# Side-chain swaps in a minibinder against a bacterial HTH cro/C1-type domain-containing protein

Target sequence: METAKEIKTYTLDELKDKHLGKVGTEKRDKYEYELRLDLLGEVIKRTRKERHLTQAELGEMIGVQKSQISRIERNAKNVTIETILRVFKALKAKVNFNVELLDGEFRII

Starting binder, 67 residues: MSITKSTVQYIRLKNGRKARLTITVEADEDISDEIAEAILESVKDLNKNGDFTEELIEFLKKLDKSQ

In silico complex, binder last:
């Protein structure tokens, strides 16, 4: 379909496709994962503030410096899932995981 | 009084076996329901395509060994 207008515009997904590749490619999926880590950092910040804790106080509780808490809240890209779980535990919003292997009725060819 | 939020995901592991992952947030009463839900959704979103399931399994195995 050839539609040309005075100004060419792109959706966000079209820009991502152009610069990062389509969903399902390695580069695009890494970008989307890192974006979700950024959003997680914001949730950590909101939770800390609900608990009326400073970054320094939270850092002391989990054994990291204030600057590391600040970095996690802005961008969690380099933070391990272990650290993220320890942060939420210290904030009294414990995250638990239960993994059960299903030896059930699945038949794989 | 505390808040509990849970969700269940079914994950296919690389070896072809299927796993049921239950994610639970247990929040103190001082945390709003909205924030407890946001925590659950953020953690769930990290595993949207099962991309970190292998890392999570390794992490949980380390916790078992550390007992």
């Amino acid at each position: 379909m050839e539609t040309a207008k005075e100004i060419k515009t792109y959706t966000l997904d079209e820009l991502k496709d152009k610069h990062l590749g389509k969903v399902g490619t390695e580069k695009r999926d890494k970008y989307e994962y890192e974006l979700r880590l950024d959003l997680l950092g914001e949730v950590i910040k909101r939770t800390r503030k609900e608990r009326h804790l400073t970054q320094a106080e939270l850092g002391e509780m989990i054994g990291v410096q204030k600057s590391q808490i600040s970095r996690i809240e802005r961008n969690a890209k380099n933070v391990t899932i272990e650290t993220i779980l320890r942060v939420f535990k210290a904030l009294k919003a414990k995250v638990n995981f239960n993994v059960e292997l299903l030896d059930g009725e699945f038949r794989i060819i | 009084m505390s808040i509990t939020k849970s969700t269940v995901q079914y994950i296919r592991l690389k070896n072809g076996r299927k796993a049921r992952l239950t994610i639970t947030v247990e929040a103190d009463e001082d945390i709003s329901d909205e924030i407890a839900e946001a925590i659950l959704e953020s953690v769930k979103d990290l595993n949207k395509n099962g991309d970190f399931t292998e890392e999570l399994i390794e992490f949980l195995k380390k916790l078992d060994k550390s007992q």

The site on this HTH cro/C1-type protein combined a strand edge with a helical surface. The binder's second strand paired, backbone to backbone, with target residues Lys92 to Leu102. Its first helix lay along target Arg36 to Glu50, and its second helix met target Ile81, Leu85 and Phe97.

Every structure and binding effect described here was computed rather than measured. Each design was made from the best one so far, called the template, and compared with it. Residues belong to the binder unless labelled as the target's.

## p.Ile23Glu + p.Ser42Trp + p.Asp45Trp

Ile23, on the pairing strand, had touched target Phe97. In the first helix, Ser42 had met target Leu40, and Asp45 had hydrogen-bonded to target Arg36. With these swaps, the binder was predicted to hold the target less firmly.

Trp42 reached target Ile84, Leu85 and Phe88, and Trp45 lay against target Glu32 and Arg36, but neighbouring Leu46 lost its contacts. Crowding, or the charge of Glu23 beside target Phe97, may have outweighed the added packing.

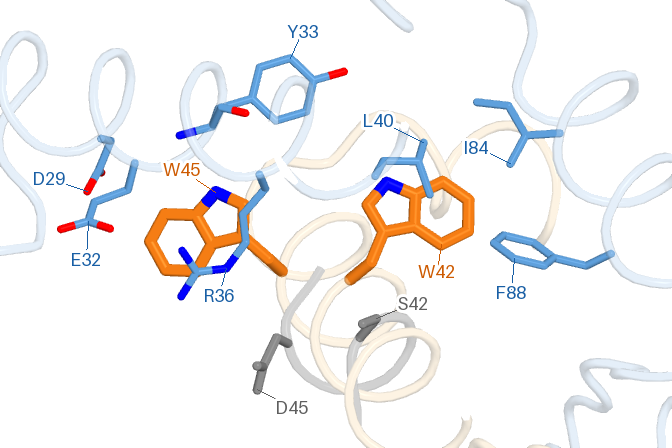
The swaps p.Ser42Trp + p.Asp45Trp near target Arg36, Leu40 and Phe88, with old side chains gray, new ones orange and target residues blue. The close-ups each come from a single predicted structure, whose polar contacts are dashed; only those that persist from model to model count as bonds in the text.

## p.Thr22Gln + p.Asp28Gln + p.Asp45Glu

Thr22, Asp28 and Asp45 had made backbone hydrogen bonds to target Asn98, Lys92 and Arg36, respectively. Against the template, the computed binding outcome was a wash. These bonds all survived, probably because main-chain bonding depends little on the side chain.

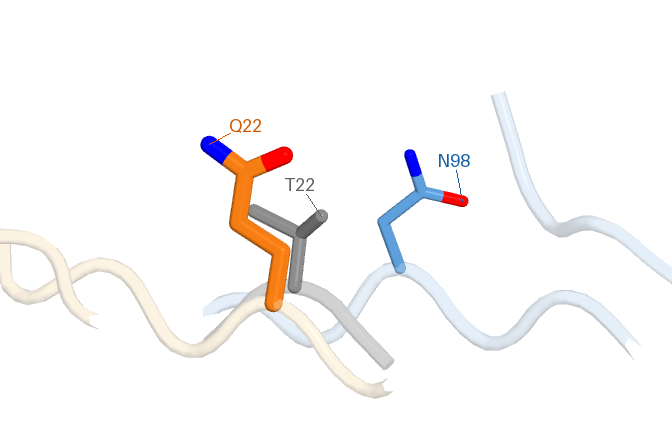
The swap p.Thr22Gln beside target Asn98.

## p.Arg17Glu + p.Glu26Met + p.Leu46Met

On the strand, Arg17 had formed a salt bridge with target Asp103, and Glu26 had bonded to target Lys94 and Asn96. Leu46 had rested on target Arg36 and Leu37. The predicted outcome for engagement of the target was a loss.

The bridge and the bond to target Asn96 disappeared, while Met46 shifted to target Ile84. Placing an acid near target Asp103 plausibly contributed.

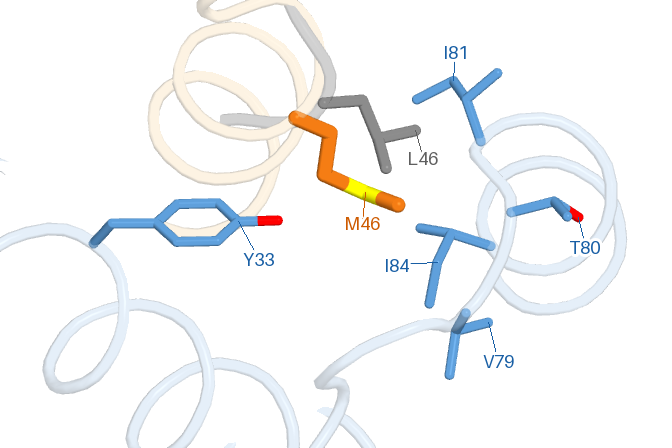
The swap p.Leu46Met near target Tyr33, Ile81 and Ile84, with the old binder laid onto the new pose.

## p.Ile35Arg + p.Asn49Phe + p.Ser66Ile

Ile35, in the first helix, had touched target Arg46, Thr47 and Glu50. Loop residues Asn49 and Ser66 had no lasting partners. In the model, the swaps appeared beneficial to binding, and this design became the template.

Arg35 kept the packing and added a salt bridge to target Glu50. Phe49 covered target Asp29, Glu32, Tyr33 and Arg36, while Ile66 stayed free. The newly covered surface or the bridge could have supplied the gain.

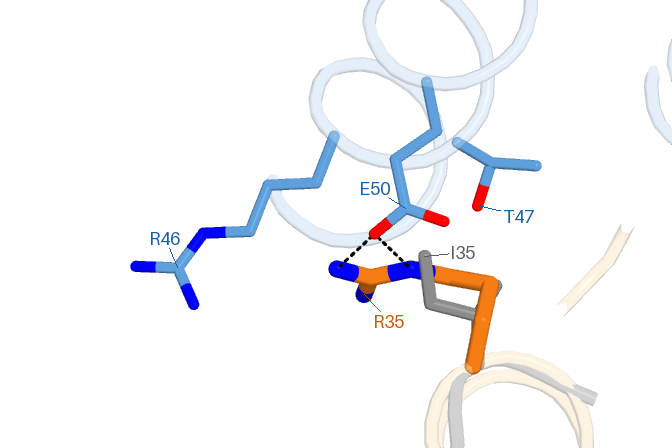
The swap p.Ile35Arg beside target Arg46, Thr47 and Glu50.

## p.Ala19Asp + p.Asp28Arg + p.Phe52Trp

Strand residues Ala19 and Asp28 had touched target Leu101 and Lys92, respectively. Phe52, in the second helix, had met target Tyr33, Ile81 and Phe97. The resulting design was predicted to be a far looser binder than the template.

Asp19 set a charge against target Leu101 and bonded to the backbone of target Leu102, which lost its pairing with Lys18. Arg28 faced the like charge of target Lys92, and Trp52 bonded to target Tyr33 but left target Phe97. Any of these could have been costly.

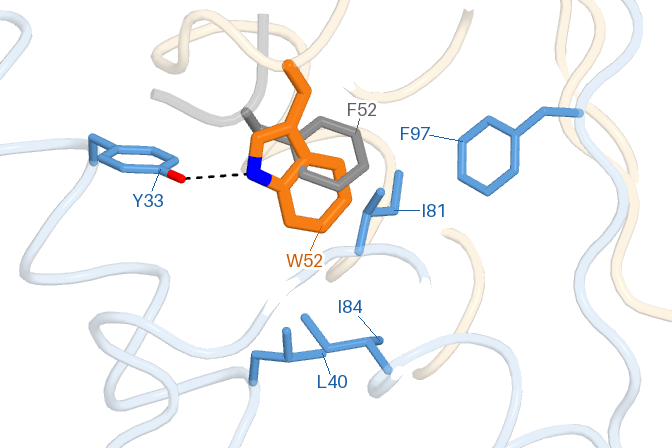
The swap p.Phe52Trp among target Tyr33, Ile81 and Phe97.

## p.Arg20Trp + p.Arg35Ser + p.Val43Ile

Arg20 and Arg35 had formed salt bridges with target Glu100 and Glu50, and the binder's Val43, in the first helix, had touched target Phe97. The computed call was no real difference.

Both bridges went, but Trp20 kept the strand pairing, Ser35 hydrogen-bonded to target Arg46 and Glu50, and Ile43 added target Val95. The bridges were apparently dispensable or compensated.

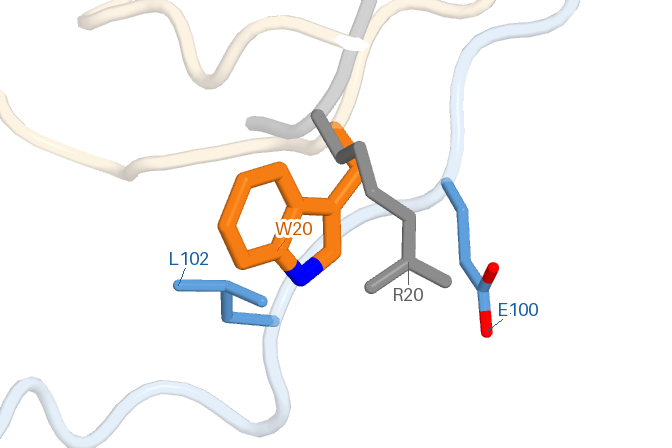
The swap p.Arg20Trp beside target Glu100 and Leu102.

## p.Glu26Asp + p.Ile39Phe + p.Glu55Asn

Glu26 had paired with target Lys94. Ile39, in the first helix, had sat against target Val43 and Phe88, and Glu55, in the second, had bonded to the backbone of target Ile81. With these swaps, the modelled binder held the target far less firmly.

Asp26 gained a bond to target Asn96, and Phe39 reached target Thr47 and Ala93, but Ala27 lost touch with the latter. Asn55 gave up the backbone bond. That loss, or an oversized ring at 39, may explain the drop.

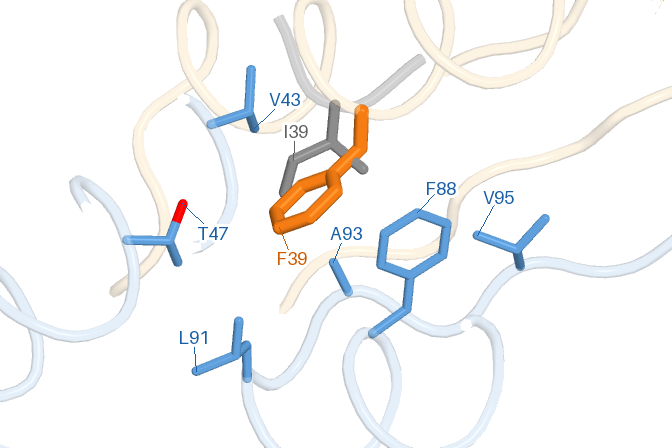
The swap p.Ile39Phe among target Val43, Thr47, Phe88 and Ala93.

## p.Arg17Val + p.Ile39Met + p.Leu60Phe

Arg17 had bridged to target Asp103, Ile39 had met target Val43 and Phe88, and Leu60, in the second helix, had touched target Val99. Relative to the template, the predicted binding outcome was a large loss.

Val17 traded the bridge for contact with target Leu101. Met39 moved from target Val43 to target Thr47 and Ala93, and Phe60 met target Phe97 and Ile108. The new packing seemingly could not replace the bridge or isoleucine's fit.

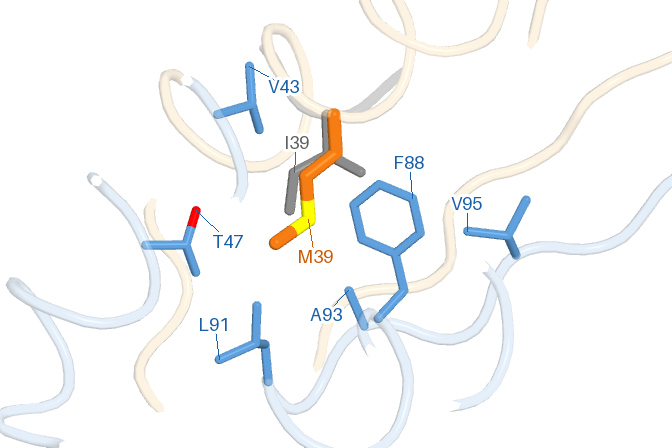
The swap p.Ile39Met among target Val43, Thr47, Phe88 and Ala93.

## p.Ala19Ile + p.Ile39Asp + p.Asp51Ile

Ala19 had touched target Leu101, and Ile39 target Val43 and Phe88. Asp51, in the second helix, had no regular partner. The computed outcome for engagement was a severe loss.

The binder could not be placed reliably, so no contacts explained the result. Burying a carboxylate among nonpolar groups at 39 was a likely penalty.

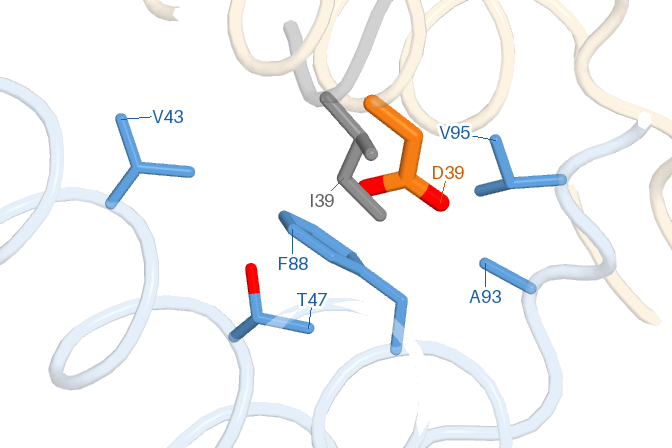
The swap p.Ile39Asp with target Val43, Phe88 and Val95.

## p.Arg17His + p.Leu21Phe + p.Phe49Ile

Arg17 had bridged to target Asp103, strand residue Leu21 had touched target Phe97, and Phe49 had covered the patch around target Tyr33. The swaps appeared inconsequential for predicted binding.

His17 hydrogen-bonded to target Asp103, Phe21 moved to target Val99, and Ile49 retained target Tyr33 and Arg36. Each probably preserved enough of its predecessor's role.

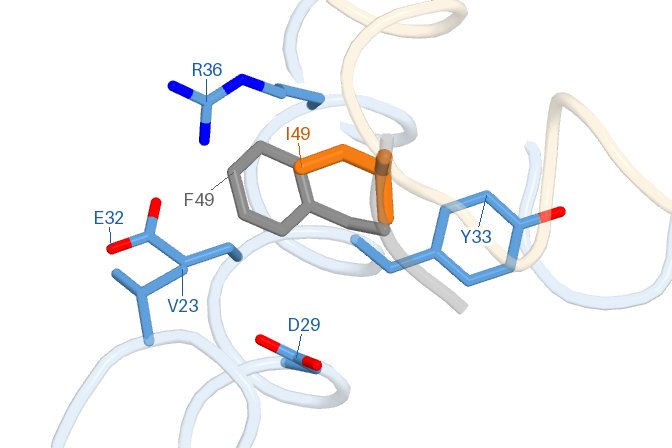
The swap p.Phe49Ile near target Asp29, Glu32, Tyr33 and Arg36.

## p.Arg17Glu + p.Lys18Glu + p.Val25Phe

Along the strand, Arg17 had engaged target Asp103, Lys18 had paired with target Leu102, and Val25 had only grazed target Ala93 to Val95. This design was modelled as a far looser binder than the template.

Glu17 lost the bridge, and Glu18 kept only the backbone bond. Phe25 pressed on target Ala93, while Asp28 came away from target Lys92. Charge repulsion at one end and bulk near the other may have loosened the strand.

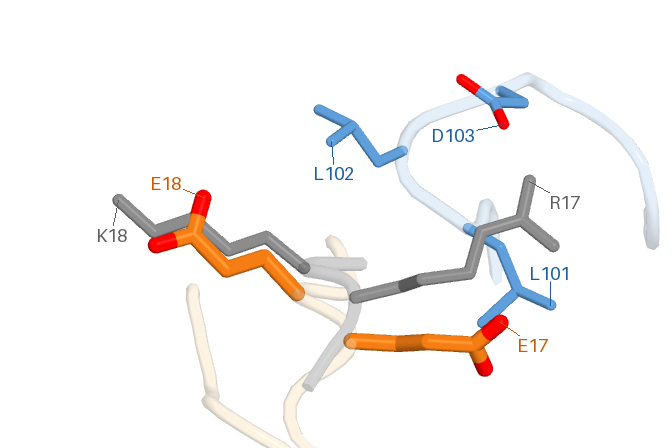
The swaps p.Arg17Glu + p.Lys18Glu beside target Leu101, Leu102 and Asp103.

## p.Lys18Ile + p.Val43Phe + p.Phe59Tyr

Lys18 had paired with target Leu102, and the binder's Val43 had touched only target Phe97. Phe59, in the second helix, had no persistent contact in the template. The predicted call was better, and this design became the template.

Phe43 nestled among target Leu40, Ile84, Leu85, Phe88, Val95 and Phe97. Tyr59 lay on target Ile81, Glu82 and Leu85, and Ile18 preserved the pairing. Filling the hydrophobic pocket was a plausible reason, although no swap was tested alone.

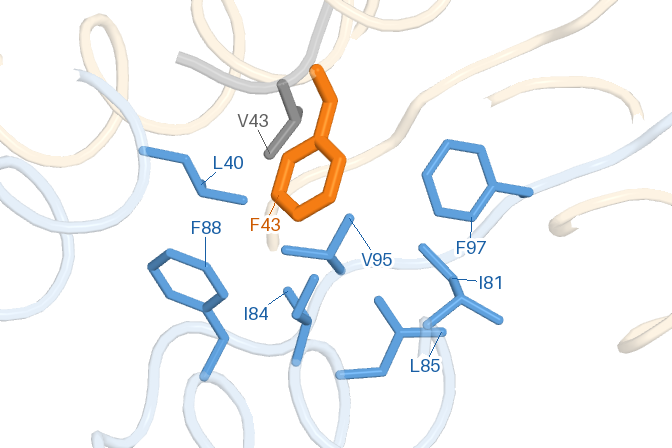
The swap p.Val43Phe among target Leu40, Ile84, Leu85, Phe88, Val95 and Phe97.

## p.Arg35Val + p.Ser42Ile + p.Ile66Ser

In the new template, Arg35 had lain on target Arg46, Thr47 and Glu50, Ser42 had brushed target Leu40 and Val43, and Ile66 had touched target Ile108. With these swaps, the binder was expected to hold the target less firmly.

Val35 kept the packing, and Ser66 let go. Ile42 met target Leu39, Leu40 and Val43, while Leu46 lost target Leu37 and Leu40. A branched residue at 42 may have displaced its helical neighbour.

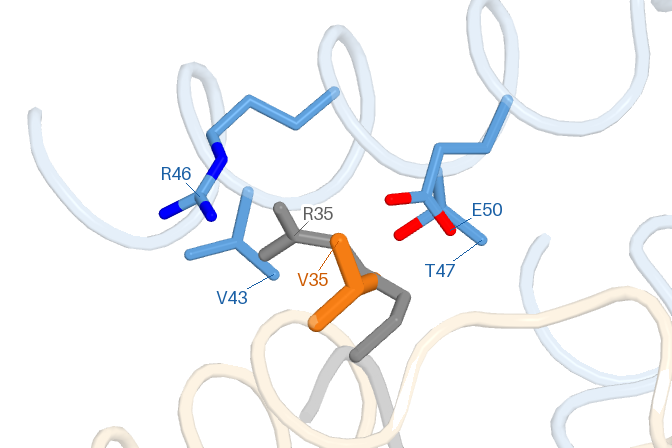
The swap p.Arg35Val beside target Arg46, Thr47 and Glu50.

## p.Ser42Glu + p.Asp51Glu + p.Ile66Leu

Ser42 had skimmed target Leu40 and Val43, Asp51 had touched target Tyr33, and Ile66 target Ile108. Compared with the template, the modelled binding outcome was a wash.

Glu42 packed more closely and bridged to target Arg36, and Glu51 kept its contact. However, Leu66 disengaged, Phe43 lost target Leu40 and Leu46 lost target Leu37. Gains and losses may have cancelled.

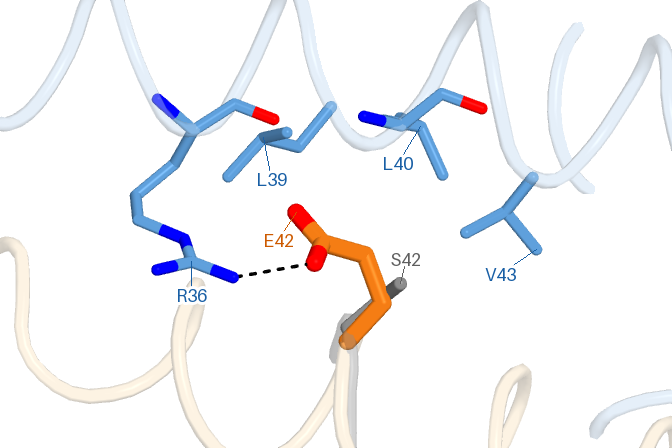
The swap p.Ser42Glu near target Arg36, Leu39, Leu40 and Val43.

## p.Arg35Leu + p.Asp51Glu + p.Ile66Leu

Arg35 had packed close to the like charge of target Arg46, while Asp51 and Ile66 had met target Tyr33 and Ile108. The predicted outcome for engagement was essentially no change.

Leu35 and Glu51 retained the packing, and Leu66 again disengaged. Neither the charge at 35 nor the contact at 66 seemed essential.

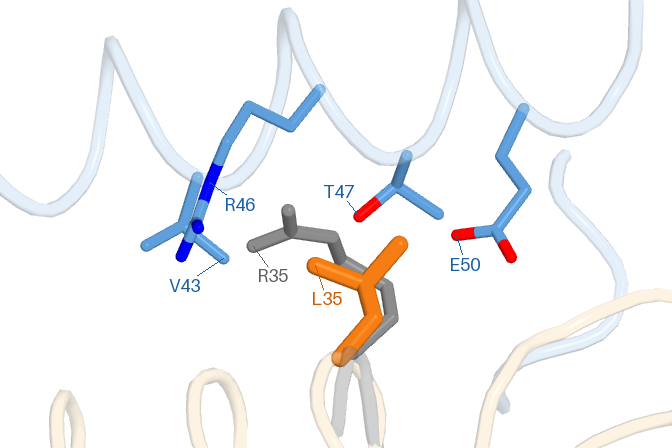
The swap p.Arg35Leu beside target Arg46, Thr47 and Glu50.

## p.Glu26Asp + p.Phe52Ile + p.Glu55Asp

Glu26 had paired with target Lys94, Phe52 had spanned target Tyr33 and Ile81, and Glu55 had bonded to the latter's backbone. The swaps appeared detrimental to computed binding.

Asp26 added a bond to target Asn96, but Ile52 and Asp51 lost target Tyr33, and Asp55 scarcely reached target Ile81. The shorter side chains at 52 and 55 probably lacked the necessary reach.

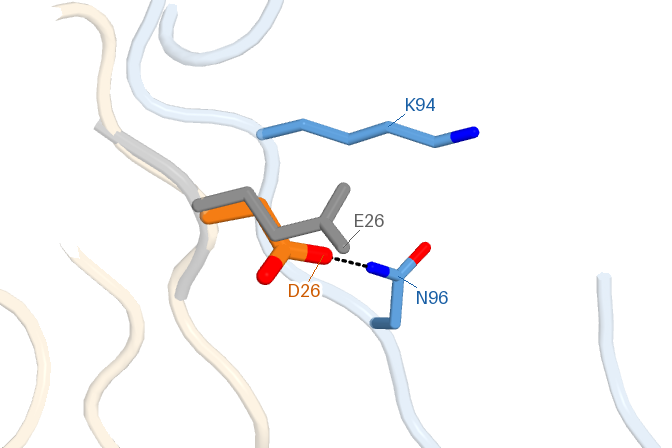
The swap p.Glu26Asp beside target Lys94 and Asn96.

## What the target wanted from a binder

The best design carried p.Lys18Ile + p.Ile35Arg + p.Val43Phe + p.Asn49Phe + p.Phe59Tyr + p.Ser66Ile. It was predicted to bind far better than the start, with a confidently modelled interface.

Final sequence: MSITKSTVQYIRLKNGRIARLTITVEADEDISDERAEAILESFKDLNKFGDFTEELIEYLKKLDKIQ

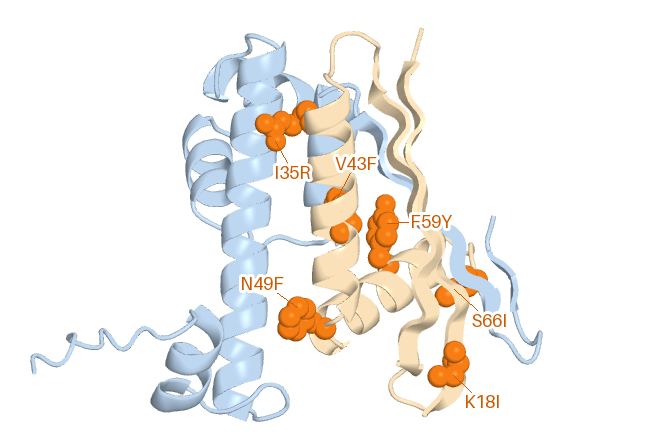
The whole final complex, with the target pale blue, the binder pale orange and side chains that differ from the start as orange spheres.

Because swaps came in groups, preferences at single positions remained inferences. The predictions favored an intact strand paired with target Lys92 to Leu102, with arginine or histidine at 17 to engage target Asp103. On the helices, they favored phenylalanine at 43 in the hydrophobic pocket, isoleucine at 39 and leucine at 46, with Phe52, Glu55 and Tyr59 gathered around target Ile81. Loop position 49 suited a hydrophobic side chain over target Tyr33 and Arg36, whereas position 35 accepted varied chemistry.

The predictions disfavored designs with acids at 17, 19 or 23, any tested replacement of Ile39 or Phe52, bulky hydrophobic residues at 42, or a shorter side chain at 55. Added contacts often failed to help when they came at the expense of existing ones.